# Minibinder variants against inorganic diphosphatase

Target, inorganic diphosphatase: MKNSIPNYQHFLGQQLTVKVDRPLGSRHPEYHYQYPVNYGFIPNTQAEDREEIDAYILGVNEPISEFTGQCIAIIFRHDDCENKLIIAPEKSSFSDEDISIAVHFQEQYFQTEVVRGS

Starting binder: NSRIIAIVRPIVEALQERKKRLVEERVAGGEPRLAAMRKVGSQIRRETPKAVREALGKVVSPEELERYMAKFSQAYRLDGSGALPLFIRLVNQ

This is the structural model for those sequences.
């Protein structure tokens, strides 16, 4: 399997920094939908293919370029080769449904599952 | 830097053609176009830097490779399928 939950589980609960390359309100250059949340990648992380891991930022309602927060969930894509992380302010509270709604704009095209820490 | 660009350009162009072919195959199989484009796009987004890294790794040192790949990944994240012009600009700085 190219995509595995165990490879990502150690991020849950960690403080991680996201570099935002799709700020809230920006439009995807190819698919044209707007980002209702900030989206980017986590520097110095390595997915199986040596590329940095992508992340959504929840709980920040303005466009930003960088954010340090807590990894509260993994978006597992059953039908893709990579998963995504969910980063939010420390002490924020987001249900699985809140997370699913927030990322639906992009994740609707994949078979996904929200994974939380034990 | 013209050697680096000559290596990278055909790889990027070939993967863009592969992307078009894979999208059309999914659409011909009944998948809605935007869904096909999104799924194939995700696949090609990961394959392209990997192919570029493999090719450049044969001709540059490990230190040079990481510098070029940082520029390529930056361009690719910002412009997606249109990343080649930005990569060329970054390399020529």
């Amino acid at each position: 399997m190219k995509n595995s939950i165990p490879n990502y589980q150690h991020f849950l609960g960690q403080q991680l920094t996201v570099k935002v390359d799709r700020p809230l309100g920006s439009r995807h250059p190819e698919y044209h939908y707007q980002y209702p949340v900030n989206y980017g990648f986590i520097p110095n992380t390595q997915a199986e293919d040596r590329e940095e891991i992508d992340a959504y930022i929840l709980g920040v309602n303005e466009p930003i370029s960088e954010f340090t927060g807590q990894c509260i969930a993994i978006i597992f894509r059953h039908d893709d080769c990579e998963n995504k992380l969910i980063i939010a302010p420390e002490k924020s509270s987001f249900s699985d449904e809140d997370i699913s709604i927030a990322v639906h704009f992009q994740e609707q095209y994949f078979q996904t599952e929200v994974v939380r820490g034990s | 830097n013209s050697r680096i660009i000559a290596i990278v350009r055909p790889i990027v162009e070939a993967l863009q053609e592969r992307k078009k072919r894979l999208v059309e195959e999914r659409v011909a199989g009944g998948e809605p176009r935007l869904a096909a484009m999104r799924k194939v796009g995700s696949q090609i987004r990961r394959e392209t830097p990997k192919a570029v890294r493999e090719a450049l790794g044969k001709v540059v040192s490990p230190e040079e490779l990481e510098r070029y790949m940082a520029k390529f990944s930056q361009a690719y994240r910002l412009d997606g399928s249109g990343a080649l012009p930005l990569f060329i600009r970054l390399v020529n700085q």

All structures and binding effects described here are computed predictions, not experimental measurements.

## Round 1: S73N

Binder Ser73, on helix 3, only grazes target Glu51. Should the binder carry S73N, its predicted affinity holds steady, and the starting binder remains the working design.

Asn73 finds no lasting partner. Elsewhere, binder Lys50 gains a salt bridge to target Asp49 while binder Pro49 leaves target Glu51, shifts that may offset each other.

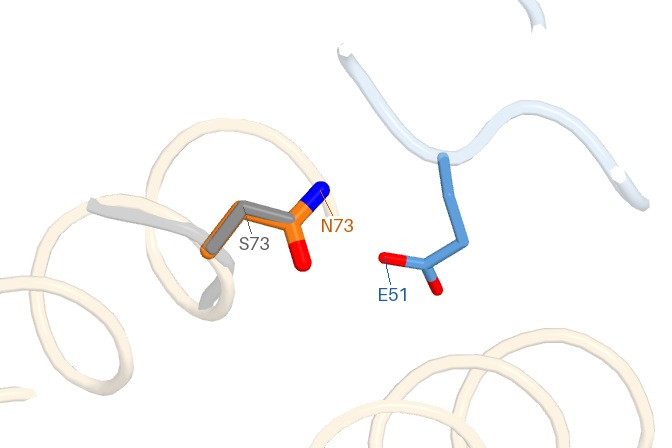
S73N beside target Glu51, with the old side chain gray, the new one orange and target residues blue. In every panel, a dashed line is a polar contact in that particular model; the discussion ignores those that don't recur across predictions.

## Round 2: R77P

Binder Arg77, on helix 3, lies against target Asp21 and Phe41, forms salt bridges with Asp21 and Asp54, and makes a backbone hydrogen bond to Arg22. The predicted outcome for R77P, relative to the working design, is a large loss. Arg77 stays.

The variant has no reliable bound pose. Proline removes the positive charge and may also distort the helix.

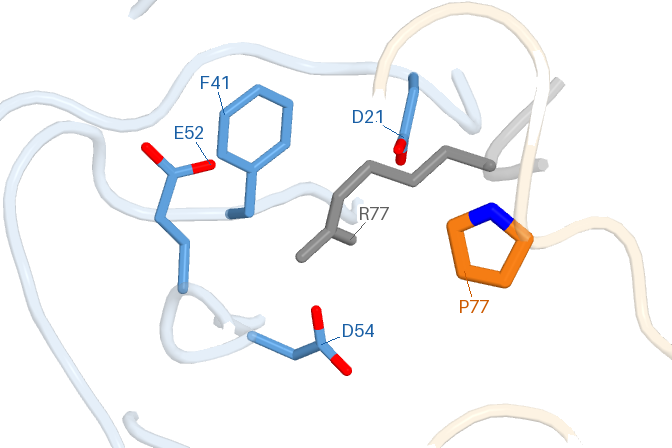
R77P laid onto the earlier design's pose, with target Asp21, Phe41, Glu52 and Asp54.

## Round 3: M69R

Binder Met69, on helix 3, has no stable contact with the target. In the modelled complex, M69R is an affinity-enhancing change, and it enters the working design.

Arg69 forms salt bridges with target Glu51 and Glu52. A long, positive side chain probably helps by reaching an acidic loop that methionine leaves unused.

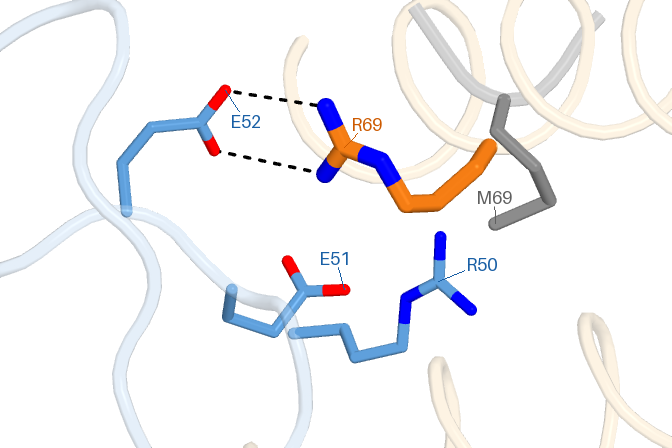
M69R with target Arg50, Glu51 and Glu52.

## Round 4: S42M

Binder Ser42, on helix 2, hydrogen-bonds to target Asp80 and rests against Phe110. With S42M, affinity is predicted to fall, so Ser42 stays.

Met42 touches both target residues but loses the hydrogen bond. A small hydroxyl likely suits the carboxylate better than a long nonpolar chain does.

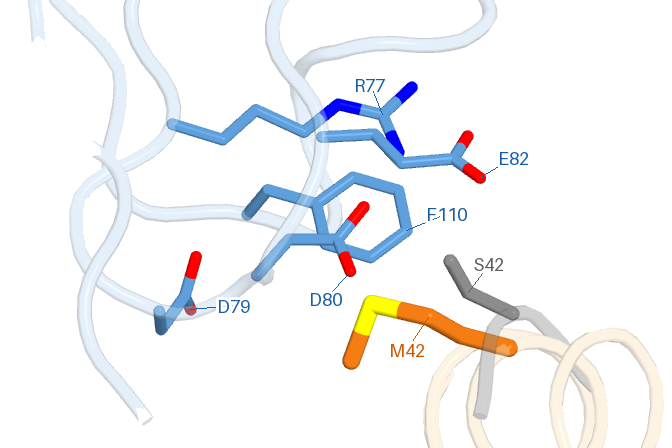
S42M with target Arg77, Asp79, Asp80, Glu82 and Phe110.

## Round 5: R38V and D79A

Binder Arg38, on helix 2, sits among target Tyr31, Tyr33, Tyr109 and Phe110, hydrogen-bonding to Tyr33 and lying near the target's own Arg77. Binder Asp79, on helix 3, has no regular partner. Against the working design, the computed result for R38V with D79A is a gain, and both are carried forward.

Val38 keeps the aromatic contacts except Tyr33, and Ala79 brushes target Glu30. Binder Lys39 comes off target Phe110. Relief of repulsion between the two arginines is plausible, but neither edit can be credited alone.

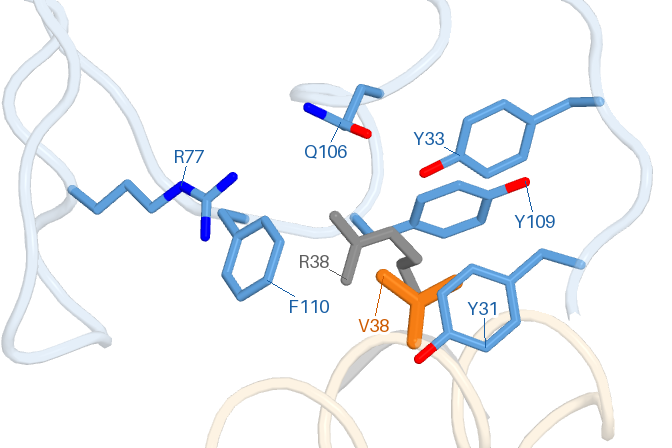
R38V with target Tyr31, Tyr33, Arg77, Gln106, Tyr109 and Phe110.

## Round 6: L34R

Binder Leu34, on helix 2, leans on target Tyr31 and Tyr109. L34R is modelled as an affinity-reducing change and is set aside.

Arg34 still meets Tyr109 but trades packing against Tyr31 for a hydrogen bond to its backbone. Binder Arg77 adds a salt bridge to target Glu52. These polar gains apparently do not replace leucine's nonpolar fit.

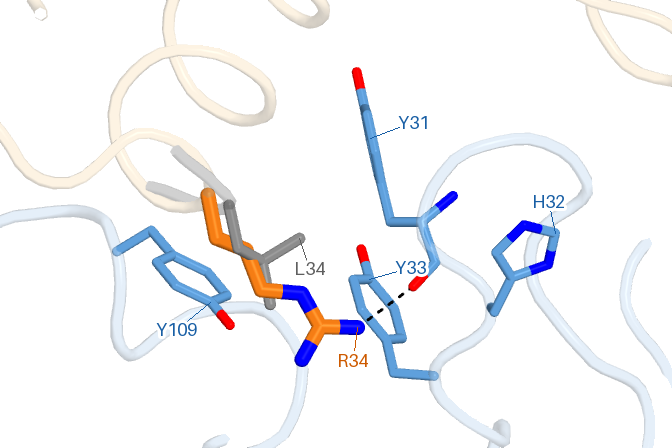
L34R with target Tyr31, His32, Tyr33 and Tyr109.

## Round 7: V38L and S42Q

Binder Val38 contacts target Tyr31, Tyr109 and Phe110, while binder Ser42 engages target Asp80 and Phe110. Should the binder carry V38L and S42Q, its expected affinity drops sharply. Neither is kept.

Leu38 exchanges target Phe110 for Tyr33. Gln42 hydrogen-bonds to target Asp80 and Glu82 and still touches Phe110. These contacts do not explain so large a loss, though two bigger side chains a turn apart may crowd the site.

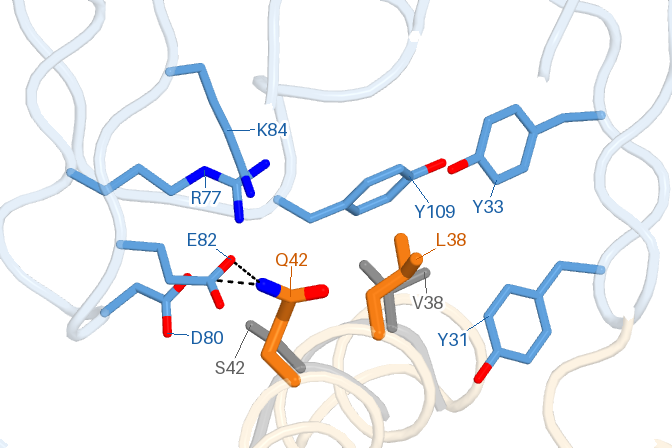
V38L and S42Q with target Tyr31, Tyr33, Arg77, Asp80, Glu82, Lys84 and Tyr109.

## Round 8: S42R and L78E

Binder Ser42 hydrogen-bonds to target Asp80, and binder Leu78, on helix 3, makes a backbone hydrogen bond to target Arg22. The predicted outcome for S42R with L78E is a large loss, leaving the working design unchanged.

Arg42 forms salt bridges with target Asp49, Asp80 and Glu82 but approaches the target's positive Arg77 and Lys84. Glu78 merely skims target Arg22 and Pro29. Bulk and repulsion at position 42 may outweigh the bridges, though Glu78 could contribute.

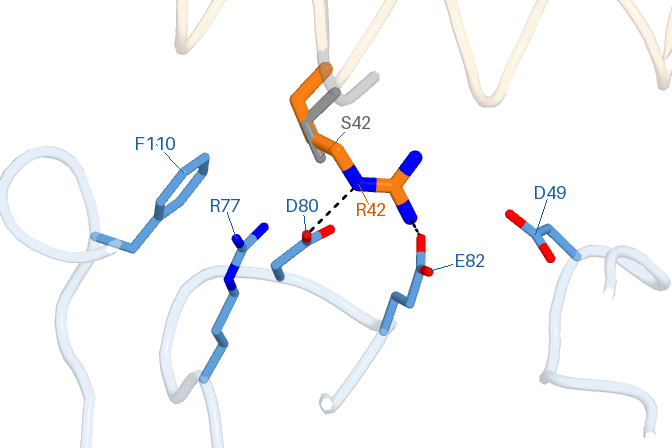
S42R with target Asp49, Arg77, Asp80, Glu82 and Phe110.

## Round 9: R53Y

Binder Arg53, on helix 2, hydrogen-bonds to the backbone of target Asp49, pairs with Glu51 and lies against the like-charged Arg50. In the computed complex, R53Y reduces affinity, so Arg53 stays.

Tyr53 makes only a hydrogen bond to target Glu51, and binder Arg69 loses its salt bridge to that residue. This mostly acidic loop seems to prefer a positive partner despite its own arginine.

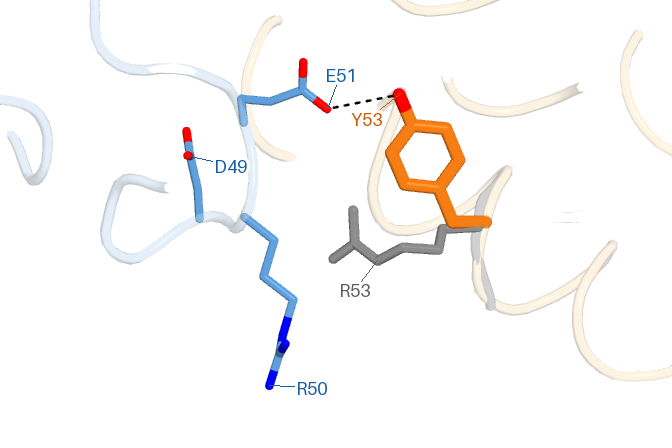
R53Y with target Asp49, Arg50 and Glu51.

## Round 10: L78R

Binder Leu78 meets target Arg22 through a backbone hydrogen bond. With L78R, predicted affinity stays about level, and the working design keeps leucine.

Arg78 loses that bond and makes only glancing contact with target Arg22 and Pro29, suggesting that the bond contributes little.

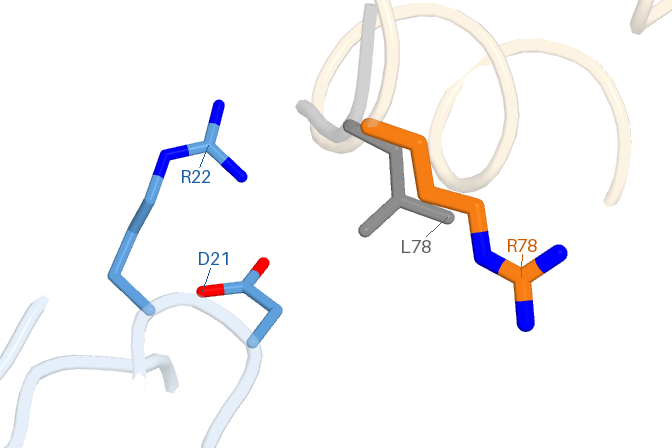
L78R with target Asp21 and Arg22.

## Round 11: V38A

Binder Val38 nestles against target Tyr31, Tyr109 and Phe110. Compared with the working design, V38A gives a predicted loss and is dropped.

Ala38 no longer reaches Tyr31. Binder Leu34 also loses target Tyr31, and binder Ala35 loses target Tyr109, although binder Lys39 regains target Phe110. Alanine is probably too small to support packing across this aromatic patch.

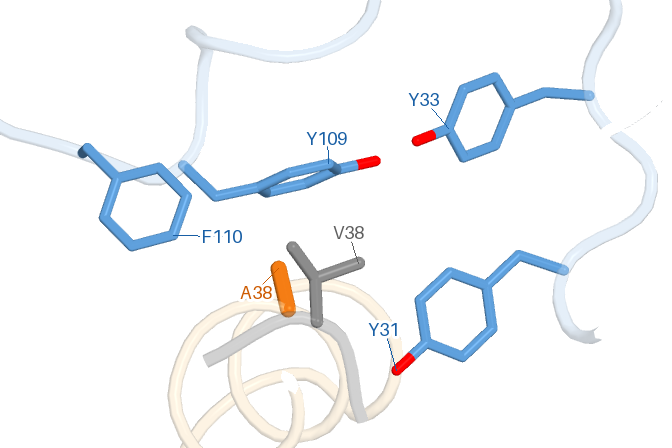
V38A with target Tyr31, Tyr33, Tyr109 and Phe110.

## Round 12: L78A

L78A shortens binder Leu78, whose contact is the backbone hydrogen bond to target Arg22. The change is affinity-neutral in the model and is not adopted.

Ala78, like arginine here, gives up the bond and lightly touches target Arg22 and Pro29. Similar results from such different side chains suggest a tolerant position.

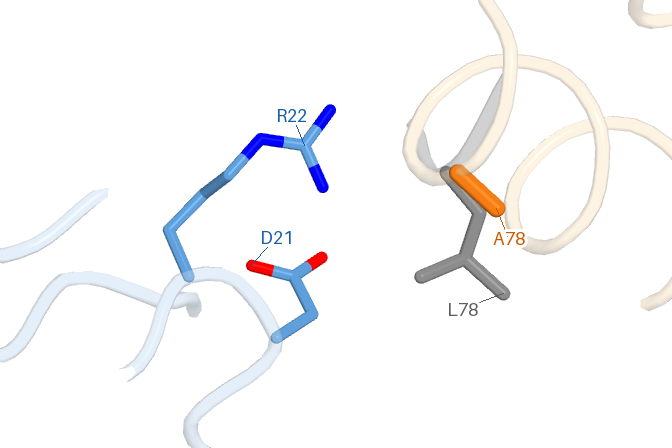
L78A with target Asp21 and Arg22.

## Round 13: P49N

Binder Pro49, within helix 2, rests on target Glu51. Should the binder carry P49N, its affinity is predicted to rise. The edit joins the working design.

Asn49 keeps the same contact, and binder Glu66 now lies near the like-charged target Glu52, so the contacts do not explain the gain. Replacing proline may let the helix form more regular backbone hydrogen bonds.

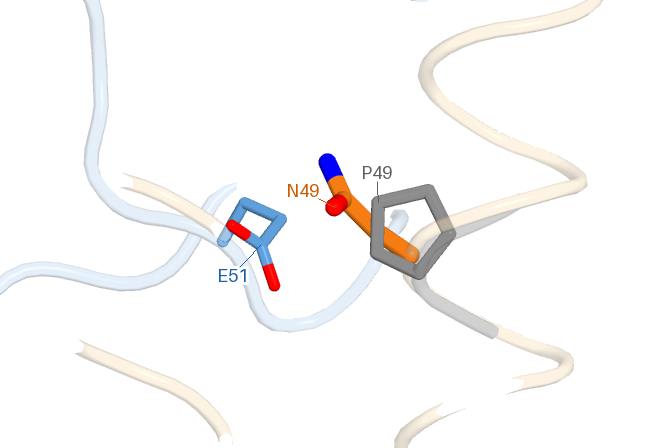
P49N with target Glu51.

## Round 14: R69F

Binder Arg69 pairs with target Glu51 and Glu52. The computed binding outcome for R69F is a loss against the working design, which retains arginine.

Phe69 makes no sustained contact, and binder Ser73 loses a hydrogen bond to target Glu51. A salt bridge gained between binder Lys39 and target Asp79 apparently cannot compensate for the bonds lost at the acidic loop.

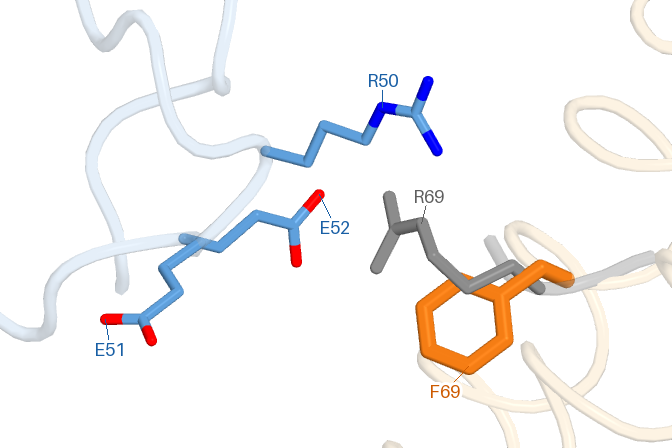
R69F with target Arg50, Glu51 and Glu52.

## Round 15: K19M

Binder Lys19, on helix 1, forms a salt bridge with target Glu30. For the modelled complex, K19M is an affinity-neutral change, and Lys19 stays.

Met19 has no steady partner. The bridge seems dispensable, perhaps because its attraction only just repays the cost of drawing both charges away from water.

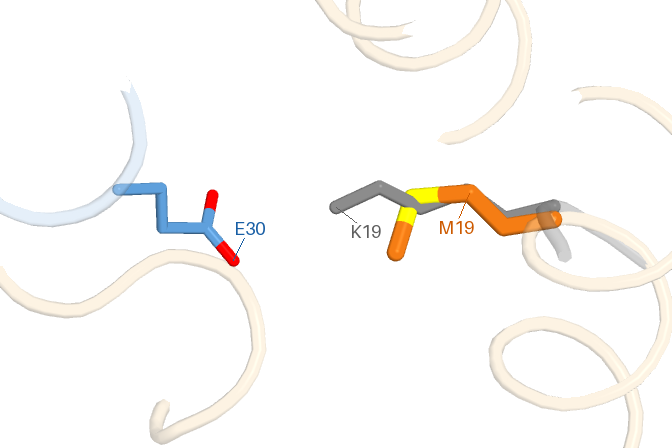
K19M with target Glu30.

## Round 16: A35R and R46E

On binder helix 2, Ala35 touches target Tyr109, while Arg46 lies along target Asp49, Cys81 and Glu82 and forms a salt bridge with Asp80. With A35R and R46E together, expected affinity holds steady. Neither is carried forward.

Arg35 keeps the Tyr109 contact and adds a hydrogen bond to its backbone, whereas Glu46 retains only target Cys81. Binder Lys39 picks up target Asp79 and Tyr109. Gains around position 35 may cancel losses at 46, but the effects are not separated.

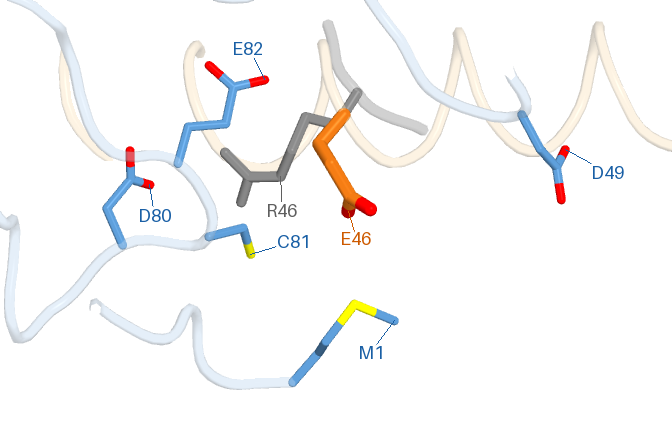
R46E with target Met1, Asp49, Asp80, Cys81 and Glu82.

## Round 17: R69M and A79N

Binder Arg69 bridges to target Glu51 and Glu52, and binder Ala79 just reaches target Pro29. Relative to the working design, the predicted outcome for R69M with A79N is a loss. Both are set aside.

Met69 loses both salt bridges, while Asn79 still only brushes Pro29. As with R69F, binder Ser73 releases target Glu51 and binder Lys39 gains target Asp79. Rounds 3 and 14 point to the missing arginine as the likely cause.

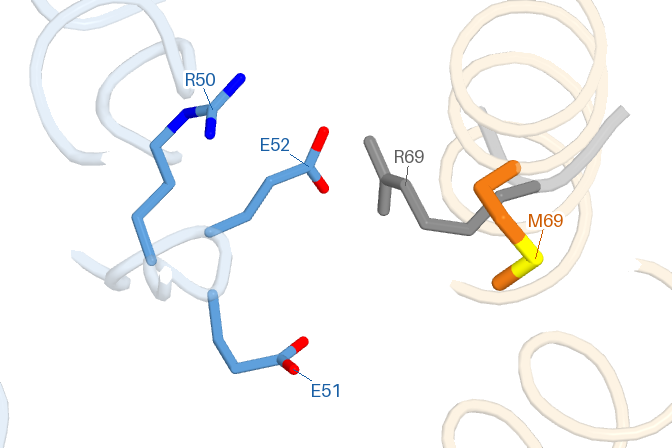
R69M with target Arg50, Glu51 and Glu52.

## Round 18: R77L

Binder Arg77 engages target Asp21, Arg22, Phe41 and Asp54, and now also hydrogen-bonds to the backbone of Gly40. R77L is predicted to be a strongly affinity-reducing change and is not kept.

Leu77 retains only packing against Asp21 and the backbone bond to Arg22. Binder Arg46 loses its bridge to target Asp80, and binder Arg53 comes off target Arg50, though binder Lys39 gains target Asp79. Since leucine suits helices, the losses with both leucine and proline suggest that arginine's charged group is what matters.

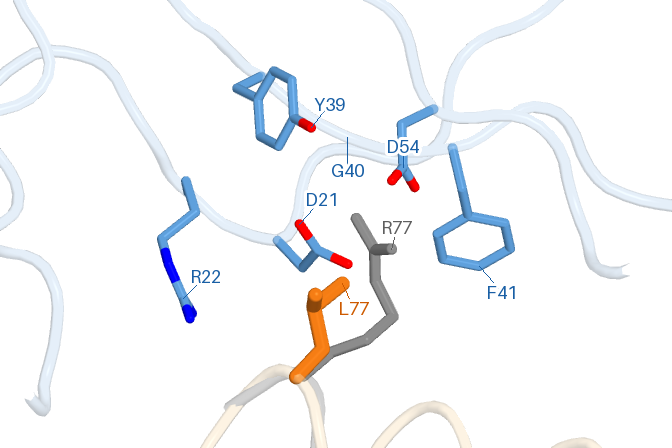
R77L with target Asp21, Arg22, Tyr39, Gly40, Phe41 and Asp54.

## Final design: R38V, P49N, M69R and D79A

The best design of the series carries these four edits and is predicted to bind far better than the start, with a confidently modelled interface.

Final binder: NSRIIAIVRPIVEALQERKKRLVEERVAGGEPRLAAMVKVGSQIRRETNKAVREALGKVVSPEELERYRAKFSQAYRLAGSGALPLFIRLVNQ

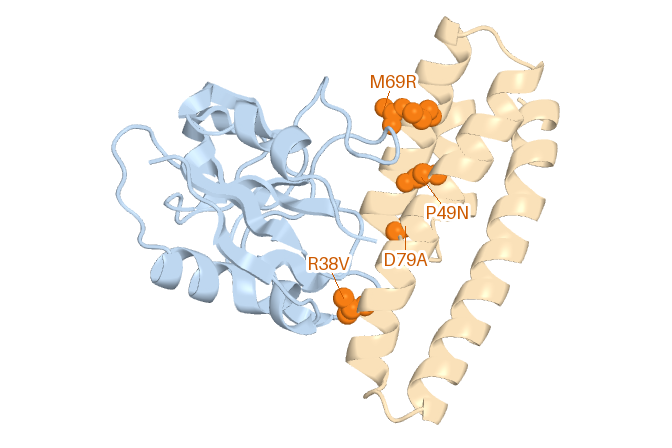
The final complex, with the target pale blue, the binder pale orange and side chains that differ from the start as orange spheres.

## What this target wants from a binder

The predictions favor arginines facing the target's acidic groups: binder Arg77 above all, at target Asp21 and Asp54, then binder Arg69 and Arg53 along the target loop from Asp49 to Glu52. Binder Arg45 and Arg46 also form salt bridges, but neither is tested alone.

Against target Tyr31, Tyr109 and Phe110, they favor medium-sized nonpolar side chains, with leucine at binder position 34 and valine at 38. Position 42 does best with a small hydrogen-bonding serine, and 49 does better with asparagine than proline. Binder positions 19, 73 and 78 tolerate the single edits tried.

The predictions argue against removing the binder's positive charge at 53, 69 or 77, placing arginine at 34, shrinking 38 to alanine, or enlarging 42, even when the larger residue offers more polar contacts.